Researcher: The target is an integrase from Sphingomonas, possibly a single domain of it: MVSVTASTPEWARLNFTSIRRHHLGLALRWDEARRQISAALRGVVKREWIDGADHLLVETTHPDLSLRSIILRCTDALVGPARRPLTPRLLMAALSITNKERLRWTKDGRLPRSGSVTIRAAHPVSVSTYGVDTVAELVADPSIIAAWRRADASAERQATG

The starting minibinder is: NELKKELEKMKKFYETLVEIIKALLERFKEKKKDGDNEEDRERLRSMLEILRYFAKAFAEALVEFKEAIQKEEKKE

Predicted starting complex, target first:
């Protein structure tokens, strides 16, 4: 029995607060994520970002677009920003590390690369990129970076002997 | 009564999330057999991860909503 006609909502509220706070890739790229969601819904449904851009109101009474489709469009739009490997700038911001530390730890293998990307400049420049999940693990456990810093300090003392 | 209407909207939203998750899991299982669909499988996994956060936000909102209903009933 299908009985539901009584409460067709004019607007649904999509709450992104939890994902913005807990998903590293989206937290670092939330402005981009919002633009991708807006682009995915542009010309399809009316929408409005509210509550500090963490909630999205979307029109749900459109005859040709279901709530299911709206949720799928938003979810699909988030995949790119969520999973794209982090640039050195984003990685350093996420971990609060210096470029010297990043380069050292990348070179010696403690900080694994996931690949590289070419940056547009006067000459093309290839820079390392880092997996979102790898960096998120480092964010979640600050003792790892602290241990790397202690190991580096110990190595410098021995080198000067 | 307005609170009950809002609860119905929340239930419908959750049911929609469950249907989407089930559909994506079926697609994930289908593509696993081919072995040549690694990027498609990773995309589906990412979508399921994102949907998990929607479900988490829903669960938190439901707790807050139940508390609001209890406060309103105490005023009466």
């Amino acid at each position: 029995m299908v009985s539901v006609t009584a409460s067709t909502p004019e607007w649904a509220r999509l709450n992104f607060t939890s994902i913005r706070r807990h998903h590293l890739g989206l937290a670092l790229r939330w402005d981009e994520a919002r633009r991708q969601i807006s682009a995915a819904l542009r010309g399809v449904v009316k929408r409005e970002w509210i509550d500090g851009a963490d909630h999205l109101l979307v029109e749900t009474t459109h005859p040709d677009l279901s709530l299911r489709s709206i949720i799928l469009r938003c979810t699909d739009a988030l995949v790119g920003p969520a999973r794209r490997p982090l640039t050195p700038r984003l990685l350093m911001a996420a971990l609060s590390i210096t470029n010297k530390e990043r380069l050292r730890w990348t070179k010696d293998g403690r900080l694994p690369r996931s690949g590289s990307v070419t940056i547009r400049a006067a000459h093309p420049v290839s820079v390392s990129t880092y997996g979102v999940d790898t960096v998120a693990e480092l964010v979640a456990d600050p003792s790892i970076i602290a241990a790397w810093r202690r190991a580096d300090a110990s190595a410098e003392r021995q080198a000067t002997g | 009564n307005e609170l009950k209407k809002e609860l119905e909207k929340m239930k419908k939203f959750y049911e929609t999330l469950v249907e989407i998750i089930k559909a994506l899991l079926e697609r994930f299982k289908e593509k696993k057999k081919d072995g040549d669909n690694e990027e498609d499988r990773e995309r589906l996994r990412s979508m399921l991860e994102i949907l998990r956060y929607f479900a988490k936000a829903f669960a938190e909102a439901l707790v807050e909503f139940k508390e609001a209903i209890q406060k309103e009933e105490k005023k009466e």

Modeller: All structures and binding outcomes here are computed predictions, with nothing measured.

Researcher: What happens with phenylalanine in place of the binder's Ser46, which touches target Val79 and Arg83, and lysine in place of Met47, which rests on target Thr75 and Asp76?

Modeller: The variant is predicted to bind much more weakly, so the starting design remains the baseline. Phe46 keeps the same partners, and Lys47 even gains a salt bridge to Asp76. Crowding by the ring or partial burial of the lysine's charge may outweigh that gain.

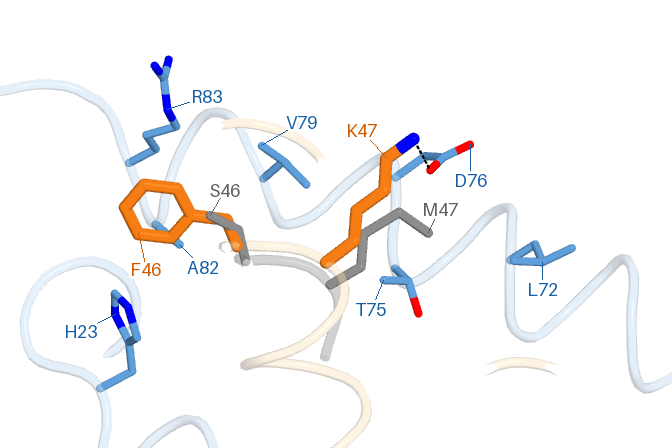
Phe46 and Lys47 near target Thr75, Asp76, Val79 and Arg83, with old side chains gray, new ones orange and target residues blue. Only one of the repeated predictions is pictured each time, with dashes for its possible hydrogen bonds; a bond that most other predictions lack is treated as absent in the text.

Researcher: Binder Phe13 lies against target Leu14, Leu67 and Ile71, while Ala61 has no lasting contact. What about isoleucine in place of Phe13 and glutamate in place of Ala61?

Modeller: This variant is predicted to bind more tightly and becomes the baseline. Ile13 keeps only Leu67, but Glu61 forms a salt bridge with target Arg13 and a hydrogen bond with Asn15. That polar anchor is a plausible cause, though the smaller isoleucine may also let the helices settle differently.

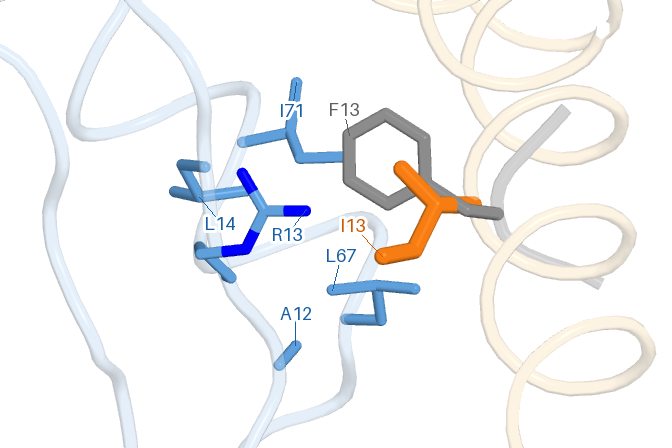
Isoleucine in place of Phe13, with target Leu14, Leu67 and Ile71.

Researcher: And tryptophan in place of Thr16, with leucine in place of Arg43? The threonine touches target Leu67, Arg68 and Ile71; the arginine pairs with target Asp76 and leans on Val79.

Modeller: The pair is predicted to be very harmful, and no reliable bound arrangement emerges. Tryptophan may be too large for its site, and leucine cannot form the salt bridge. Either could be responsible.

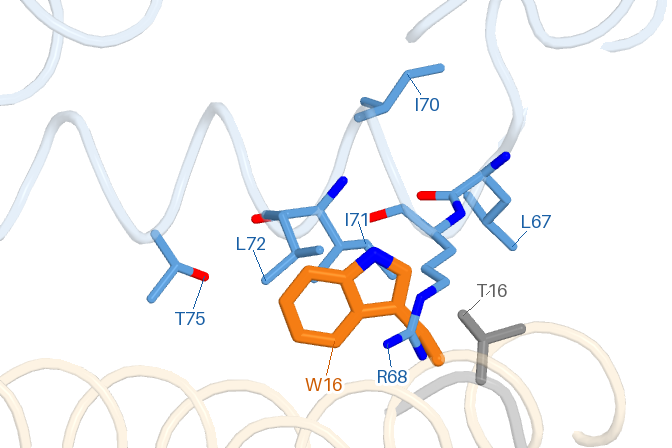
Tryptophan in place of Thr16, overlaid on the baseline pose beside target Leu67, Arg68 and Ile71.

Researcher: Binder Glu19 grazes target Arg68, and Ile50 nestles among target Leu26, Thr75, Leu78 and Val79. Suppose we put isoleucine in place of Glu19 and methionine in place of Ile50.

Modeller: Weaker binding is predicted. Ile19 still only grazes Arg68, and Met50 keeps the hydrophobic patch while adding target Ile19. Binder Tyr53, however, loses its contact with target His23 and its backbone hydrogen bond to Ser18, so the longer methionine may be nudging the helix.

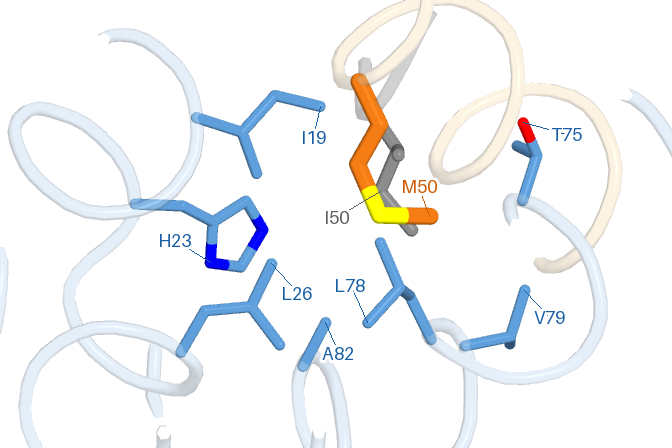
Methionine in place of Ile50, among target Ile19, Leu26, Thr75, Leu78 and Val79.

Researcher: What about arginine in place of Glu49 and tyrosine in place of Phe54? Glu49 touches target His23 and sits near the like-charged Asp133. Phe54 covers target Leu14, Asn15, Phe16 and Ile19.

Modeller: Together they are predicted to be harmful. Arg49 makes a salt bridge with Asp133, but Tyr54 shifts toward target Ile71 and keeps only Ile19 of its old partners. Its hydroxyl may fit poorly in this largely nonpolar site.

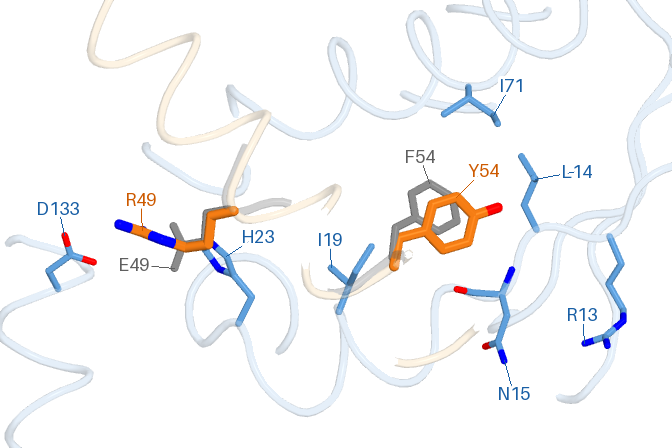
Arg49 and Tyr54, with target Leu14, Asn15, Ile19, His23, Ile71 and Asp133.

Researcher: How does the binder fare with lysine in place of Arg43, the partner of target Asp76 and Val79, and alanine in place of Leu51, which contacts target Thr75?

Modeller: These are predicted to be harmless, with no real gain, so the baseline stays. Lys43 gives up Val79 but preserves the salt bridge, and Ala51 only brushes Thr75. The charge at 43 seems more important than the packing lost.

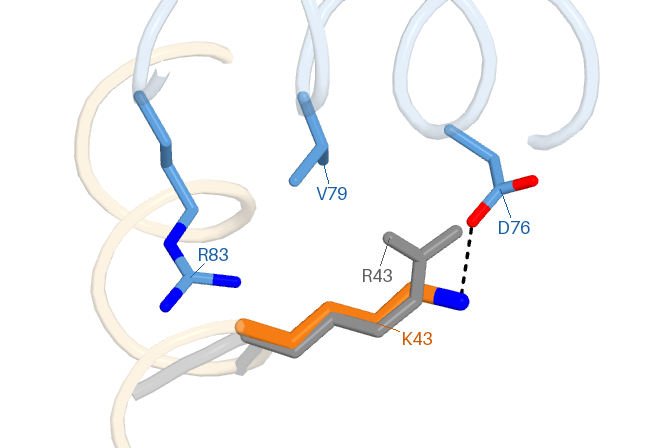
Lysine in place of Arg43, with target Asp76, Val79 and Arg83.

Researcher: Consider phenylalanine in place of Glu49, beside target His23 and Asp133, and lysine in place of Glu61, which engages target Arg13 and Asn15.

Modeller: Binding is predicted to be far weaker, and the binder has no dependable placement. Lysine would face Arg13 with a like charge, a likely problem, although the phenylalanine may contribute.

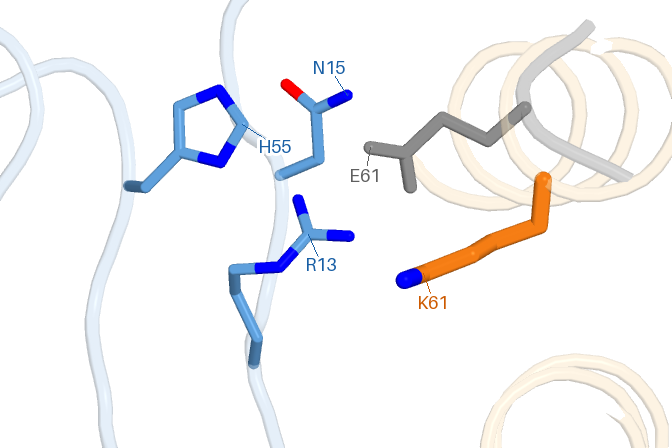
Lysine in place of Glu61, overlaid on the baseline pose near target Arg13 and Asn15.

Researcher: Binder Glu39 has a salt bridge to target Arg83, and Met47 lies over target Thr75 and Asp76. What does arginine in place of Glu39 do, alongside threonine in place of Met47?

Modeller: The variant is predicted to bind more weakly. Arg39 finds no stable partner, and Thr47 only skims Thr75 and Val79. Both the lost charge pair and the shorter reach probably count against it.

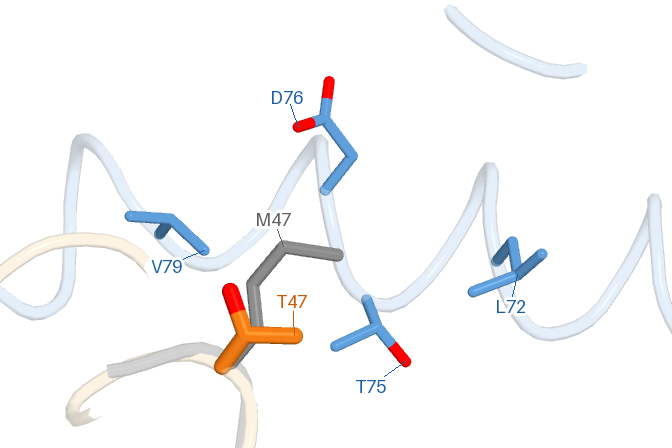
Threonine in place of Met47, with target Thr75, Asp76 and Val79.

Researcher: What if tyrosine goes in place of Glu19, at the edge of target Arg68, and glycine in place of Arg43, opposite target Asp76 and Val79?

Modeller: That is predicted to be very harmful. The binder docks differently, with Tyr19 against target Arg13 and Asp51, and Gly43 just reaching target Glu48. Glycine removes the salt bridge and can loosen a helix, which may undermine the original arrangement.

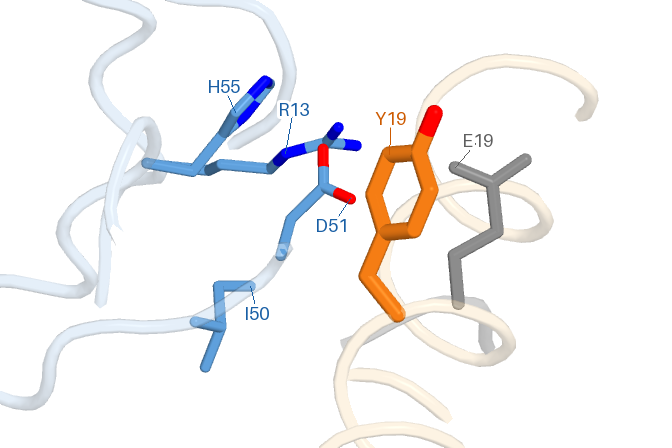
Tyrosine in place of Glu19, with the earlier binder overlaid on the variant's pose near target Arg13 and Asp51.

Researcher: And leucine in place of Met47, with arginine in place of Glu61? The methionine contacts target Thr75 and Asp76, the glutamate target Arg13 and Asn15.

Modeller: Much weaker binding is predicted, with no trustworthy pose. Repulsion between the new arginine and target Arg13 is a reasonable suspect, and branched leucine may fit less well than flexible methionine.

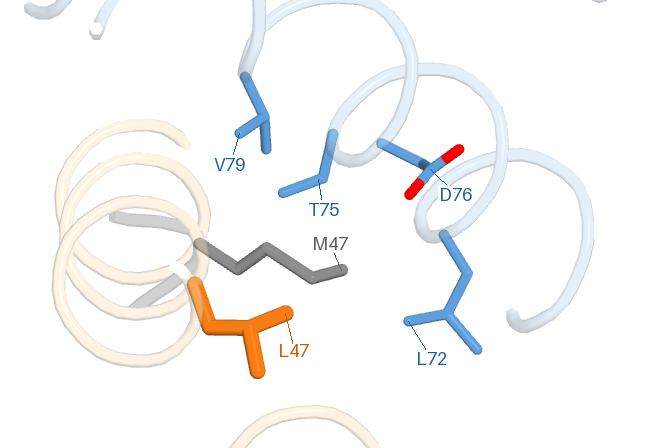
Leucine in place of Met47, overlaid on the baseline pose by target Thr75 and Asp76.

Researcher: Take arginine in place of Glu61 again, facing target Arg13 and Asn15, now with proline in place of Ala57, which touches Asn15.

Modeller: This pair is predicted to be harmful, though less severely. Pro57 meets target Ser18, while Arg61 has no link to Arg13 and scarcely reaches Asn15. Losing that anchor could explain the result, as could proline straining the helix.

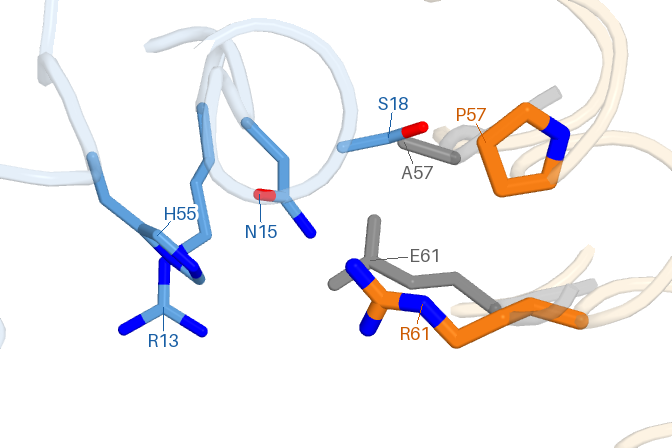
Pro57 and Arg61, with target Arg13, Asn15 and Ser18.

Researcher: Binder Leu17 contacts target Ile71, and Phe54 spans target Leu14, Asn15, Phe16 and Ile19. How about tryptophan in place of Leu17 and leucine in place of Phe54?

Modeller: The variant is predicted to bind more weakly. Trp17 adds Leu14, but Leu54 retains only Phe16, and binder Thr16 comes away from Ile71. Leucine probably covers too little of the site, and the tryptophan may displace its neighbors.

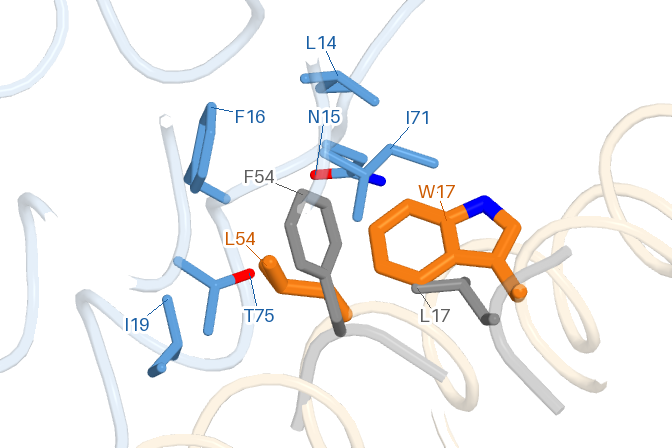
Trp17 and Leu54, with target Leu14, Asn15, Phe16, Ile19 and Ile71.

Researcher: What about glycine in place of Ala23 and glutamine in place of Glu42? Those residues lightly touch target Arg68 and Arg83, respectively.

Modeller: They are predicted to be harmless, and the baseline is unchanged. Gly23 has no regular contact, and Gln42 still brushes Arg83. Both positions appear peripheral, perhaps helped by binder Glu39 already pairing with Arg83.

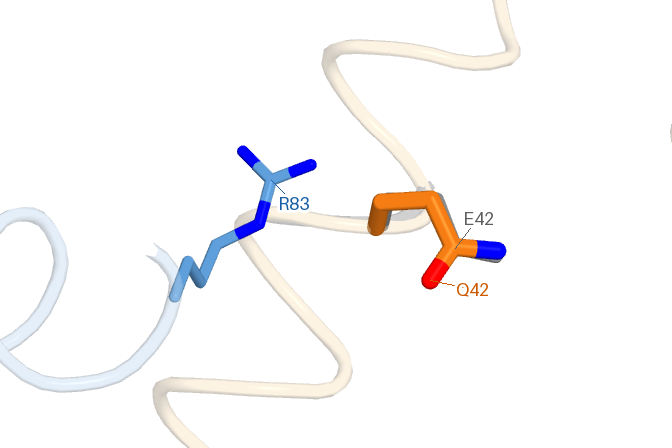
Glutamine in place of Glu42, beside target Arg83.

Researcher: Suppose tyrosine goes in place of Phe54, over target Leu14, Asn15, Phe16 and Ile19, and glutamine in place of Glu61, by target Arg13 and Asn15.

Modeller: The prediction is for weaker binding. Tyr54 touches only Asn15, and Gln61 keeps the hydrogen bond but cannot make the salt bridge. Tyrosine again gives up nonpolar contacts, and the hydrogen bond alone may be too little at 61.

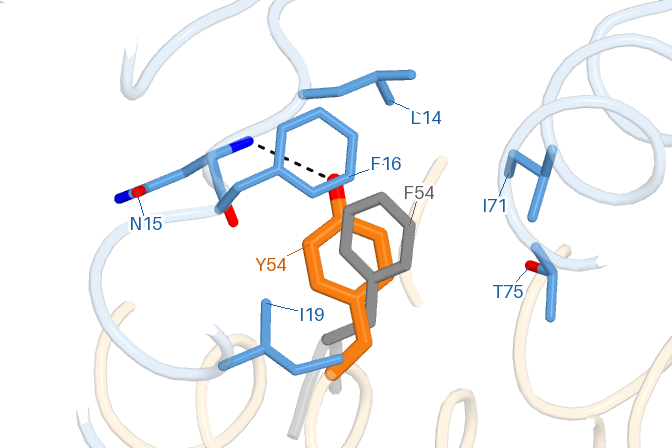
Tyrosine in place of Phe54, with target Leu14, Asn15, Phe16 and Ile19.

Researcher: Binder Tyr53 lies against target Ser18, Ile19, His22 and His23, with a backbone hydrogen bond to Ser18. Ala57 touches target Asn15. What comes of leucine in place of Tyr53 and glycine in place of Ala57?

Modeller: The pair is predicted to be helpful, and this variant becomes the baseline. Leu53 keeps the hydrogen bond and the packing with Ile19, His22 and His23, while Gly57 just brushes Ser18. The contacts don't explain the gain, though smaller residues might let the helix seat more comfortably.

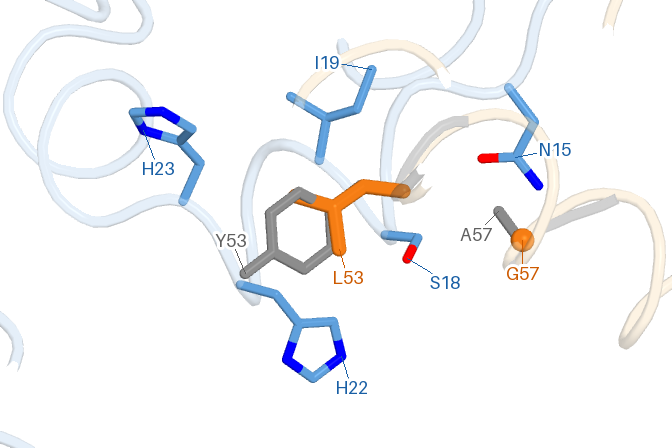
Leu53 and Gly57, with target Asn15, Ser18, Ile19, His22 and His23.

Researcher: And glutamine in place of Ile20, with tryptophan in place of Arg43? Ile20 fits against target Arg68, Ile71 and Leu72, and Arg43 against target Asp76 and Val79.

Modeller: This variant is predicted to bind far more weakly, and its position on the target is uncertain. Glutamine would bring a polar group onto a greasy patch, and tryptophan would leave Asp76 without its partner. Both could hurt.

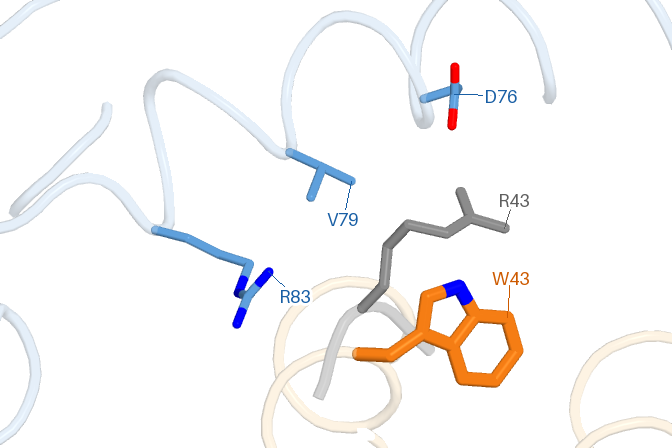
Tryptophan in place of Arg43, overlaid on the baseline pose near target Asp76, Val79 and Arg83.

Researcher: Binder Lys5 has no consistent target contact. What about tyrosine in place of Lys5, plus lysine in place of Arg43, across from target Asp76 and Val79?

Modeller: Binding is predicted to stay about the same, so the baseline stands. Lys43 holds the salt bridge, and Tyr5 adds a hydrogen bond to target Glu10. That bond may be too exposed to water to matter much.

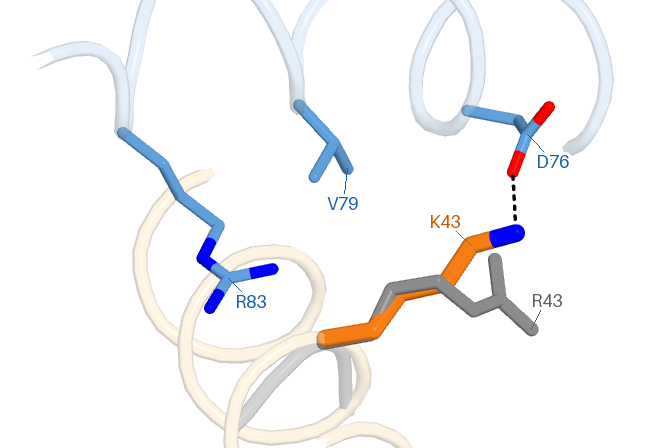
Lysine in place of Arg43, near target Asp76, Val79 and Arg83.

Researcher: What if lysine in place of Arg43, at that same site, comes with arginine in place of Lys56, which grazes target Ser18 and His22?

Modeller: The combination is predicted to be harmless, without improving on the baseline. Lys43 again pairs with Asp76, and Arg56 settles against His22. Both mutations conserve charge, which probably explains the small effect.

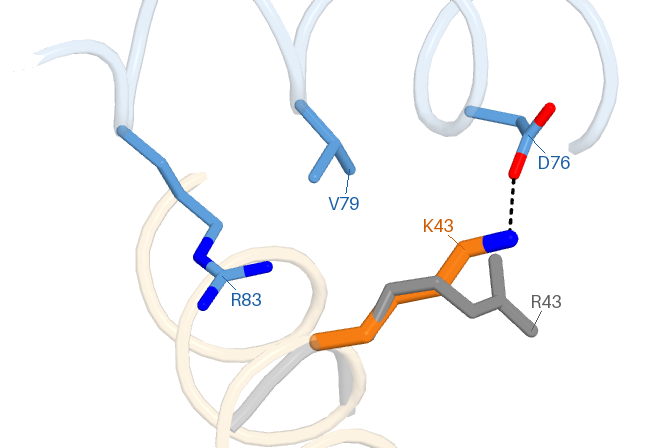
Lysine in place of Arg43, shown with target Asp76, Val79 and Arg83.

Researcher: Which design is best overall?

Modeller: The one carrying Ile13, Leu53, Gly57 and Glu61. It has a confidently modelled interface and is predicted to bind much more tightly than the starting design. Its sequence is: NELKKELEKMKKIYETLVEIIKALLERFKEKKKDGDNEEDRERLRSMLEILRLFAKGFAEELVEFKEAIQKEEKKE

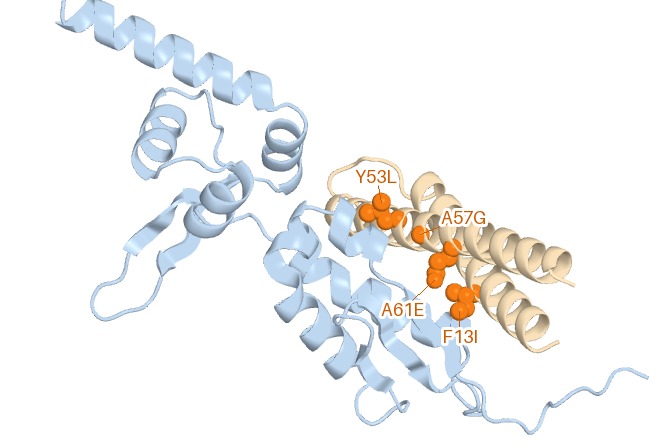
The final complex, target pale blue and binder pale orange, with side chains that differ from the start as orange spheres.

Researcher: What does this target want from a binder?

Modeller: The predictions favor a mostly nonpolar center flanked by matched charges. On the binder's first helix, Thr16, Leu17 and Ile20 cover the area around target Ile71. On the second, Met47 and Ile50 lie along the target helix bearing Thr75, Leu53 meets target Ile19, His22 and His23, and Phe54 and Phe58 pack by target Leu14 and Asn15. Moderately sized, largely nonpolar side chains suit these sites, with phenylalanine preferred at 54 and a small residue at 57.

For the charges, they favor glutamate at binder position 61 facing target Arg13 and Asn15, arginine or lysine at 43 facing Asp76, and probably glutamate at 39 facing Arg83. Binder positions 5, 23, 42, 51 and 56 tolerate the changes tried.

They argue against removing or reversing the paired charges, adding bulk at 16, 17 or 46, and putting more polar groups at 20, 47 or 54. Because the mutations come in pairs, these preferences for single positions remain inferences.